The target is an M23 family peptidase from Leucobacter, possibly just one domain of it.

Target sequence: MTSPHTLLIAPLLAVLPLLTNAGGGAAPHPDLPQRPLQSPAARGSGGPPAAAPLWVPPLGVPLDVSGPYRAPPNRYGAGHRGIDLVARPGGAVIAPAGGSVSFVGSVVDREVVSIRIDGRTVYSLEPVSSELAVGAAVVSGETIGGVAGGGHCEEECVHLGVRVDGEYVNPLRYFLRRPVLLPLE

Starting minibinder: QGTESFDEIAKRLAAELYKNPKDVDKLIEEVIKQIKKYFQKNGMPPPEEAIEAFMNVIFEYMDEYQRQ

Folding the sequences together gives this model.
Amino acid sequence: MTSPHTLLIAPLLAVLPLLTNAGGGAAPHPDLPQRPLQSPAARGSGGPPAAAPLWVPPLGVPLDVSGPYRAPPNRYGAGHRGIDLVARPGGAVIAPAGGSVSFVGSVVDREVVSIRIDGRTVYSLEPVSSELAVGAAVVSGETIGGVAGGGHCEEECVHLGVRVDGEYVNPLRYFLRRPVLLPLE
Amino acid sequence: QGTESFDEIAKRLAAELYKNPKDVDKLIEEVIKQIKKYFQKNGMPPPEEAIEAFMNVIFEYMDEYQRQ
Repeated sequence: MTSPHTLLIAPLLAVLPLLTNAGGGAAPHPDLPQRPLQSPAARGSGGPPAAAPLWVPPLGVPLDVSGPYRAPPNRYGAGHRGIDLVARPGGAVIAPAGGSVSFVGSVVDREVVSIRIDGRTVYSLEPVSSELAVGAAVVSGETIGGVAGGGHCEEECVHLGVRVDGEYVNPLRYFLRRPVLLPLE
Repeated sequence: QGTESFDEIAKRLAAELYKNPKDVDKLIEEVIKQIKKYFQKNGMPPPEEAIEAFMNVIFEYMDEYQRQ
């Protein structure tokens, strides 16, 4: 049998859509140990601002979570890197938050739409069939596609994944008021 | 001629990683490196979201094994 690493290269030619030509070079983040996460520390505003608007449920109805988020123990561990939301076949899918389309296409056996909100946050929805193009602007609540087949959802759910600075987070934090009681130090 | 489909590859890698968790990070890093190398050979930067989406299929299958 041939090496598994060699076989992975050959099949990728047939899978990726022609839309992989986005010039999205990753900007190196300025990783400073002096609490760069307090980059708003340069702003000095410690007081809570007006809360950011809650995200709109992507299926146009209150969330019905059939598959909860389960944080993986490490970057490559087993877990559930998003939430599954009960859906109806062919149902409309709307943008929970505004941004620009960073990816749309088939991956393995499901269609995926990813939308970048800003330099730190991107979300993805699958299986979702969309006619949007990479770079298209979307506003919160805009129809972005329809529930499609494939993946573990098989038309019965839509998986929402959210990454912040490259790390998956529990998406529910965007649909609930932010808790004032944070996890303990 | 029967190159594996990406689904078959993802299932096989997930099973291997689940059964042999030793050095799992190295194996995954090598898979990502090979994907990036393929895009670089074709004069294109690797699309981060495509790589991430493929890795998420592998993670999905690993999660299924953990939940049996």

Every structure and binding effect described here, however plausible, is computed rather than measured.

## Step 1: I35V

The binder's I35, in helix 2, only grazes the target's I9. In the computational model, does I35V tighten or loosen the complex?

It tightens the complex and becomes the running best. V35 has no steady target contact, the pose shifts, and the binder's D25 leaves the target's Y76. These contacts do not explain the gain.

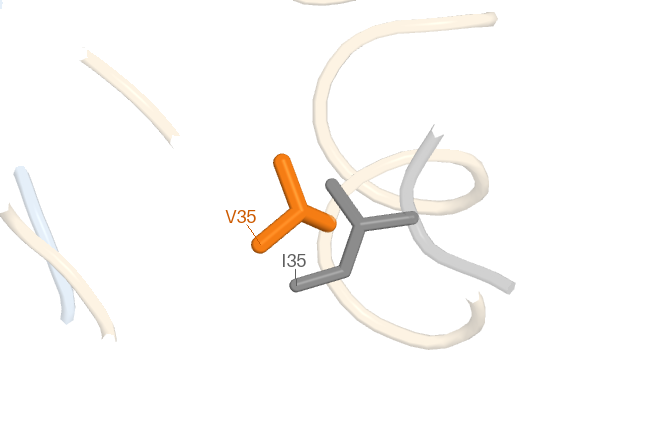
I35V, with the old binder laid onto the new pose, shows the old side chain in gray and the new in orange; target residues, blue in close-ups, are too distant to appear here. These views use one predicted model apiece and draw its polar contacts as dashes; the discussion ignores those that don't recur across predictions.

## Step 2: E49Y

The binder's E49, in helix 3, rests on the target's S102 and forms a salt bridge with R116. Would E49Y hurt how this binder sticks?

Yes, it is predicted to hurt badly, and it is dropped. No reliable pose emerges. Tyrosine is bulky and uncharged, so this site may need glutamate's negative charge or slimmer shape.

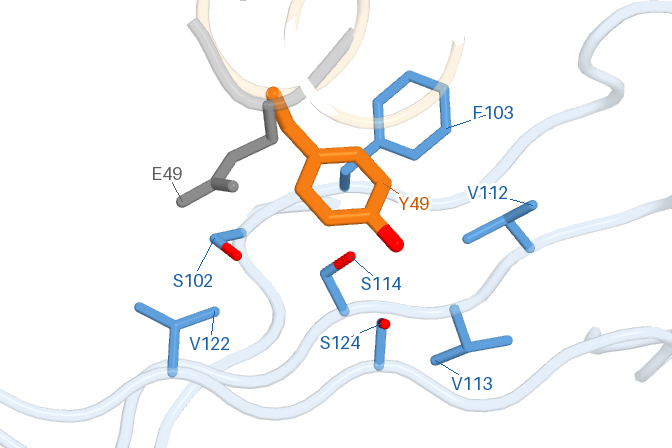
E49Y is overlaid on the earlier pose near the target's S102, F103 and S114.

## Step 3: E52L+D63V

In helix 3, the binder's E52 lies against the target's R163 and hydrogen-bonds to Y168, while D63 pairs with R70 and touches G79. True or false: E52L+D63V is predicted to bind less tightly than the running best.

True, far less tightly, so both edits are discarded. The model cannot place this variant with confidence. Putting greasy side chains beside two target arginines probably sacrifices polar interactions, though neither edit can be singled out.

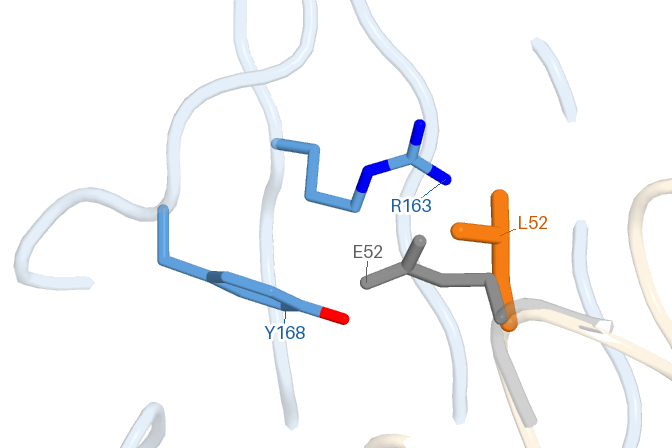
E52L is overlaid on the earlier pose beside the target's R163 and Y168.

## Step 4: A53L

The binder's A53, in helix 3, touches the target's V107. How does A53L stack up against the running best on predicted binding?

Ahead of it, and the edit is kept. L53 reaches the target's F103, V107 and V112, probably filling hydrophobic space that alanine leaves empty. As the pose shifts, the binder's E49 trades its R116 salt bridge for hydrogen bonds to S102 and S114 and contact with R163.

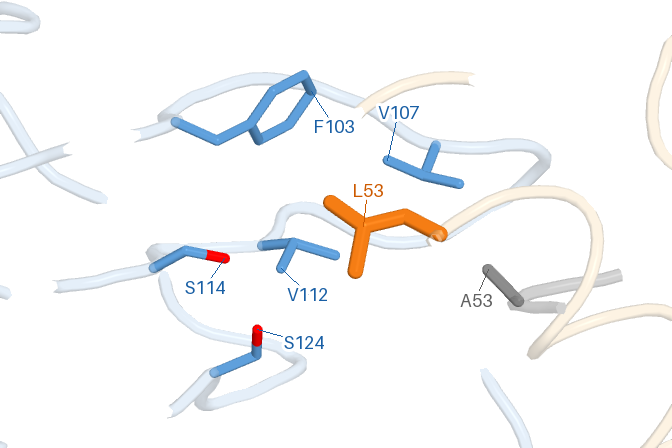
A53L is shown among the target's F103, V107 and V112.

## Step 5: E48Q+F59V

In helix 3, the binder's E48 brushes the target's L7, and F59 leans on Y76 and R81. Does E48Q+F59V tighten or loosen the modelled complex?

It loosens the complex and is set aside. Q48 has no lasting contact, while V59 keeps both target partners in a shifted pose. Valine may cover them less well than a flat ring does, but either edit could be responsible.

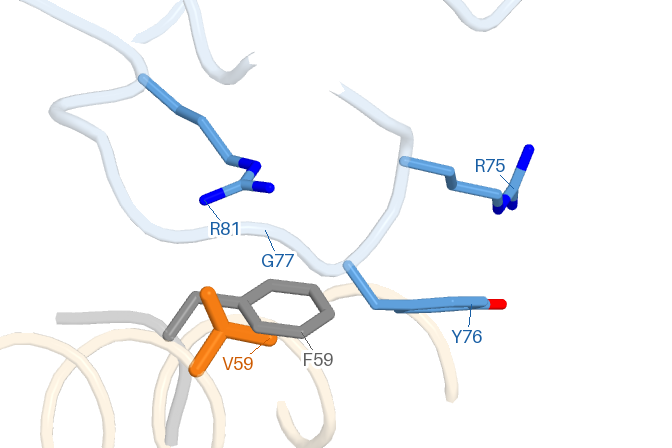
F59V is shown beside the target's Y76 and R81.

## Step 6: E48Y+F59W

Again the binder's E48 starts near the target's L7, and F59 against Y76 and R81. Would E48Y+F59W hurt binding?

Yes, the prediction is weaker binding, so the running best stands. Y48 finds no steady partner. W59 adds the target's Y168, but the pose moves and the binder's E49 loses its packing against R163. Phenylalanine may be the best-fitting size, although both tests also remove E48.

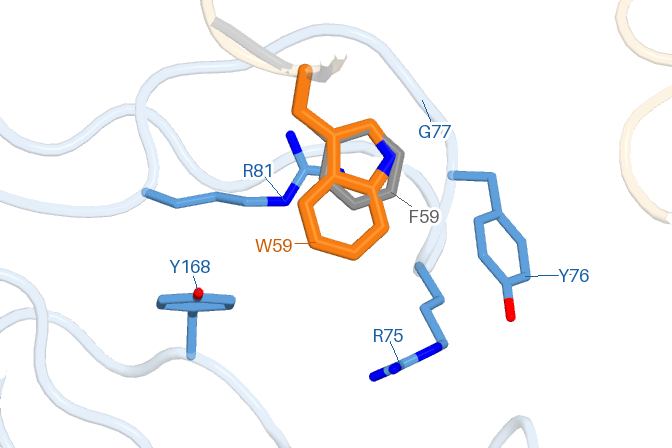
F59W is shown near the target's Y76, R81 and Y168, with the old binder laid onto the new pose.

## Step 7: F54Y

The binder's F54, in helix 3, sits against the target's V108. True or false: F54Y binds less tightly in the model than the running best.

False; predicted binding is roughly equal, and F54 stays. Y54 touches the target's V107 and V108 in a shifted pose. The ring probably does the same job, with little gained from the hydroxyl.

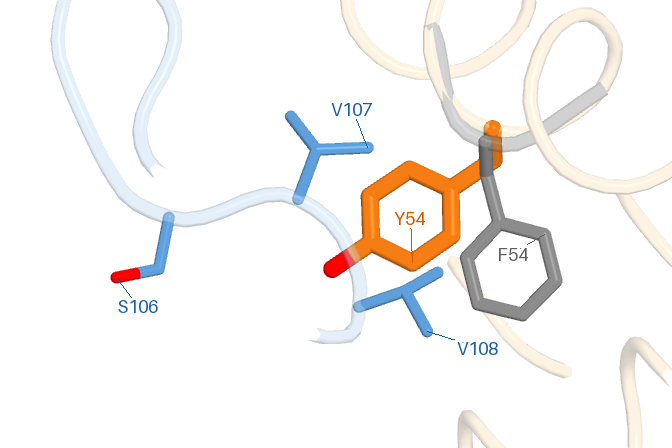
F54Y is shown beside the target's V107 and V108.

## Step 8: F54L

The binder's F54 still has its ring on the target's V108. How does F54L compare with the running best on computed binding?

It falls behind and is not kept. L54 only skims V107 and V108, the pose shifts, and the binder's M62 loses the target's G77 and A78. In this setting, leucine seems to lack the reach of an aromatic ring.

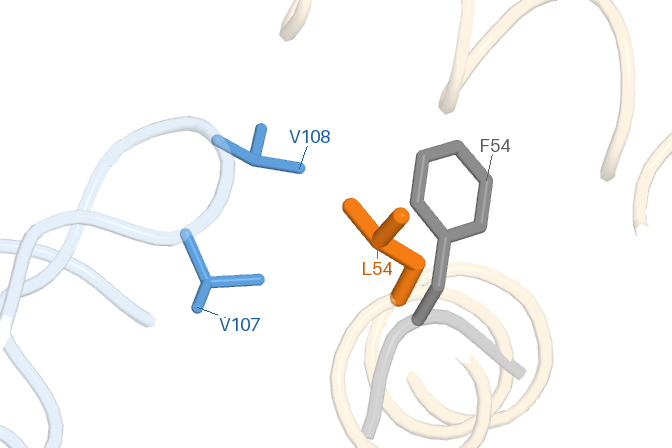
F54L is shown near the target's V107 and V108, with the old binder laid onto the new pose.

## Step 9: V57A

The binder's V57, in helix 3, contacts the target's V108 and R110. In the model, does V57A tighten or loosen the complex?

It loosens it, so valine stays. A57 keeps V108 but loses R110, and the pose changes. Valine's extra methyl groups likely help span the gap to the arginine.

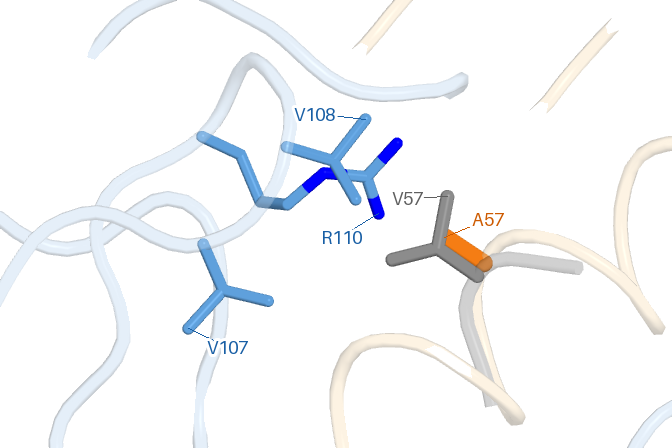
V57A is shown beside the target's V107, V108 and R110.

## Step 10: D7N+E49R

The binder's D7, in helix 1, touches the target's V108 near the like-charged D109. The binder's E49 hydrogen-bonds to S102 and S114, rests on F103 and forms a salt bridge with R163. Would D7N+E49R hurt binding?

Yes, severely in the prediction, and the pair is rejected. There is no trustworthy pose to inspect. R49 would bring positive charge toward the target's R163. Together with E49Y, this suggests the site prefers an acid, although D7N may contribute.

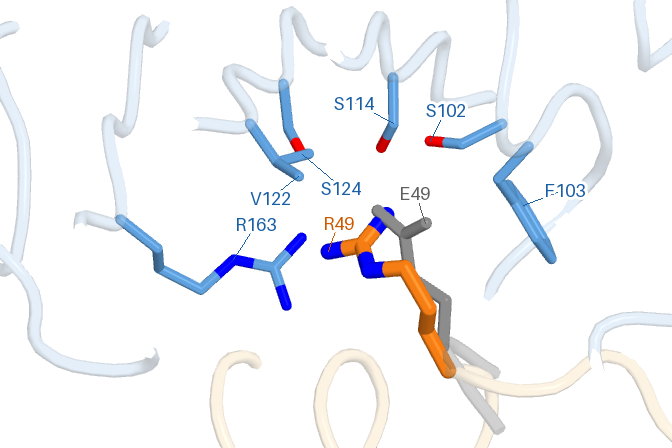
E49R is overlaid on the earlier pose near the target's S102, S114 and R163.

## Step 11: V24R+E52H

The binder's V24, in helix 2, touches the target's Y76, and E52 lies against R163. True or false: V24R+E52H is expected to bind less tightly than the running best.

False; it is predicted to bind more tightly, and both edits carry forward. R24 keeps the packing and adds hydrogen bonds to the target's N74 and the Y76 backbone, while H52 stays on R163. The pose shifts, bringing the binder's F6 onto the target's V15 and L18. Arginine's long polar reach may help, but the credit cannot be divided.

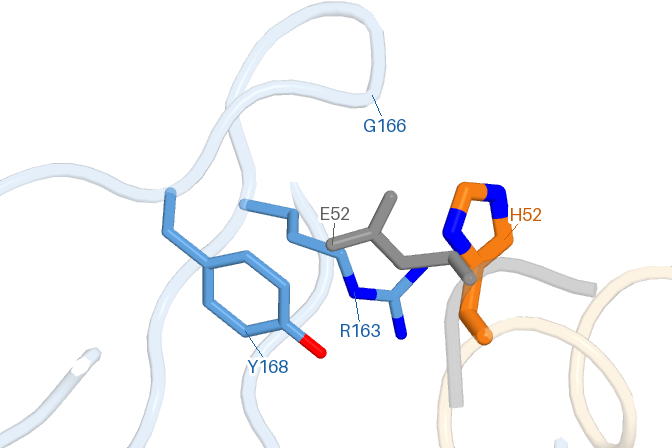
E52H is shown near the target's R163 and Y168, with the old binder laid onto the new pose.

## Step 12: F6Q+A50K

The binder's F6, in helix 1, contacts the target's V15, L18 and V108, and A50, in helix 3, touches F103. Where does F6Q+A50K stand against the running best on predicted binding?

Ahead, making it the new running best. Q6 keeps L18 and V108 but loses V15. K50 lies along the target's L19 and F103 and hydrogen-bonds to the backbones of L18 and N21. Lysine may cap the end of that target helix, where carbonyls tend to be exposed, though neither edit is tested alone.

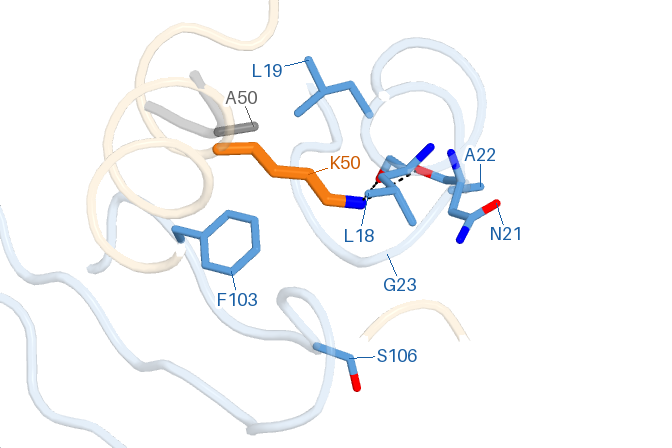
A50K is shown beside the target's L18, L19, N21 and F103.

## Step 13: D63E+Q66E

In helix 3, the binder's D63 forms a salt bridge with the target's R70 and touches A78 and G79, while Q66 grazes A78. Does D63E+Q66E tighten or loosen the computed complex?

It loosens the complex and is dropped. E63 keeps R70 and G79 but loses A78, which E66 still only grazes. The binder's Y61 also loses its hydrogen bond to the target's R110. Shorter aspartate may fit this loop better, though Q66E could share the blame.

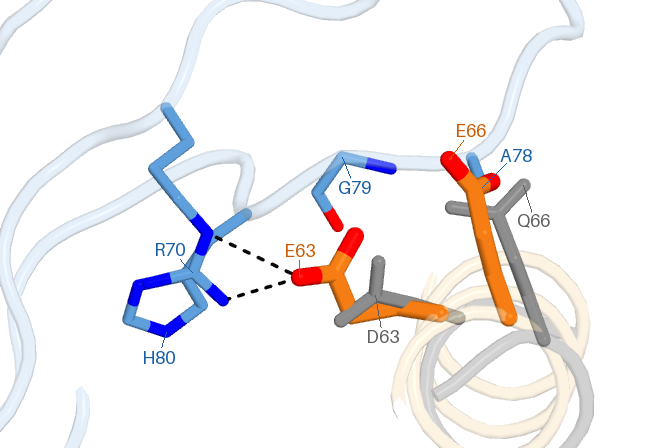
D63E+Q66E is shown beside the target's R70, A78 and G79.

## Step 14: M55V+D63E

The binder's M55, in helix 3, has no regular target partner, while D63 meets the target's R70, A78 and G79. Would M55V+D63E hurt binding?

Yes, a large loss is predicted, and neither edit survives. V55 also lacks a partner, and E63 retains only its salt bridge. Packing against the target's L8, P11 and L19 is lost elsewhere. The steeper fall than in step 13 may reflect valine's poor fit in helices or a disturbed binder core.

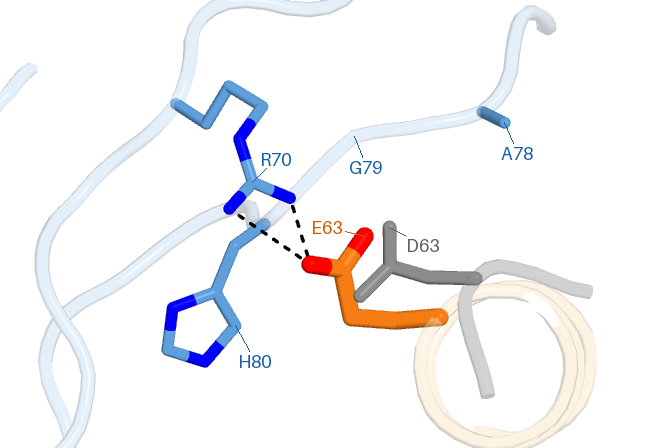
D63E is shown beside the target's R70, A78 and G79.

## Step 15: P47D+N56D

The binder's P47, in a loop, brushes the target's L19, and N56, in helix 3, rests on Y168. True or false: P47D+N56D binds less tightly in the model than the running best.

True, so the running best is unchanged. D47 skims the target's G25, A26 and F103, and D56 gains a hydrogen bond to Y168. Losing proline's rigidity or partly burying a charge might outweigh that bond, but the contacts do not settle it.

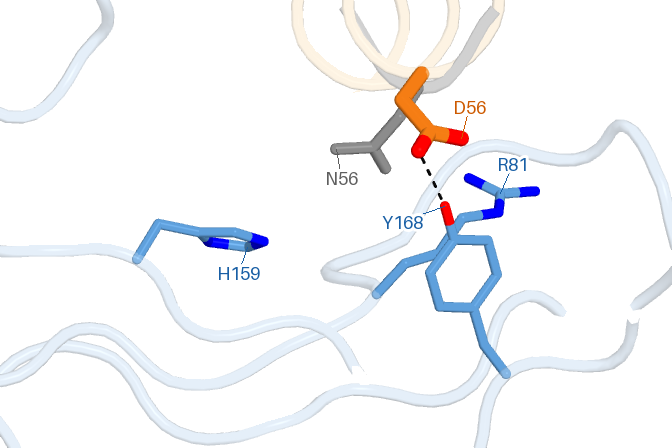
N56D is shown near the target's R81, H159 and Y168.

## Step 16: D7E+Y61S

The binder's D7 touches the target's like-charged D109, and Y61, in helix 3, hydrogen-bonds to R110. How does D7E+Y61S stack up on predicted binding?

Roughly level with the running best, which stays. E7 remains against D109, and S61 has no steady contact. The tyrosine's hydrogen bond appears dispensable, unless D7E offsets its loss.

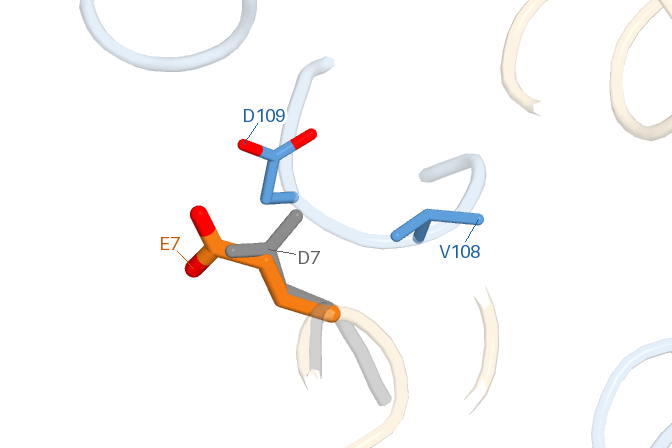
D7E is shown beside the target's V108 and D109.

## Step 17: F54L+E60K

The binder's F54 now contacts the target's V15, L18, L19 and V108. Nearby in helix 3, E60 hydrogen-bonds to the target's H152, close to the like-charged E126. Does F54L+E60K tighten or loosen the modelled complex?

Neither; predicted binding is about the same, and the pair is not adopted. L54 keeps L18 and L19. K60 lies against H80 and H152, exchanging one like-charged neighbor, E126, for another, R70. Leucine may cost less than in step 8 because it now has other hydrophobic partners, or E60K may compensate.

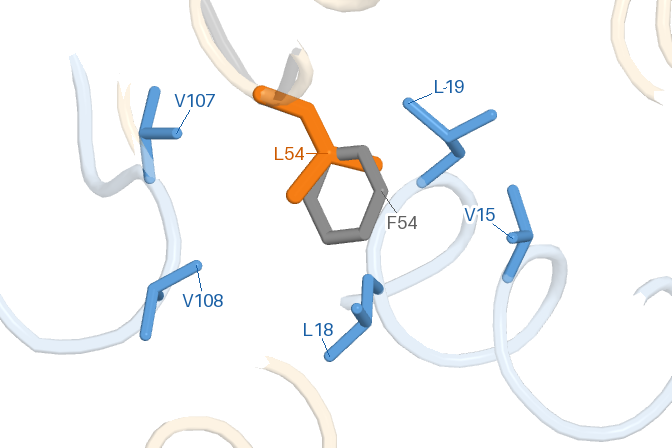
F54L is shown among the target's V15, L18, L19 and V108.

## The final design

The best design is the one from step 12, carrying F6Q+V24R+I35V+A50K+E52H+A53L. It is predicted to bind far better than the start, with a confidently modelled interface.

Final sequence: QGTESQDEIAKRLAAELYKNPKDRDKLIEEVIKQVKKYFQKNGMPPPEEKIHLFMNVIFEYMDEYQRQ

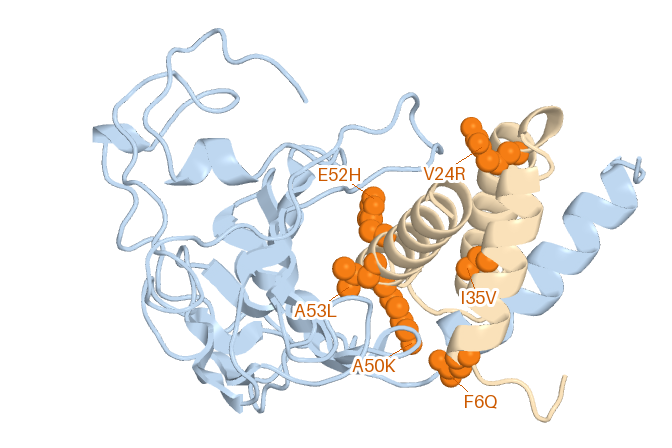
The final complex shows the target in pale blue and the binder in pale orange, with side chains that differ from the start as orange spheres.

## What the target wants

The predictions favor a hydrophobic center on binder helix 3: leucine at 53 against the target's F103, V107 and V112, an aromatic ring at 54 against V108, and valine rather than alanine at 57. Binder helices 1 and 2 add packing along the target's L8 to T20, including V35 on L16 and L19.

Around that center, they favor glutamate at binder position 49, facing the target's S114 and R163. Evidence from paired edits also supports the binder's R24 by the target's N74 and Y76, K50 by the L18 and N21 backbones, F59 on Y76 and R81, and D63 by R70. The binder's Q6 and H52 are compatible with the gains, while positions 7, 60 and 61 appear more forgiving.

The predictions argue against removing the acid at binder position 49 or shrinking 57. More tentatively, they disfavor making 52 and 63 hydrophobic together, lengthening D63, resizing F59, placing valine at 55, and introducing aspartates at both 47 and 56.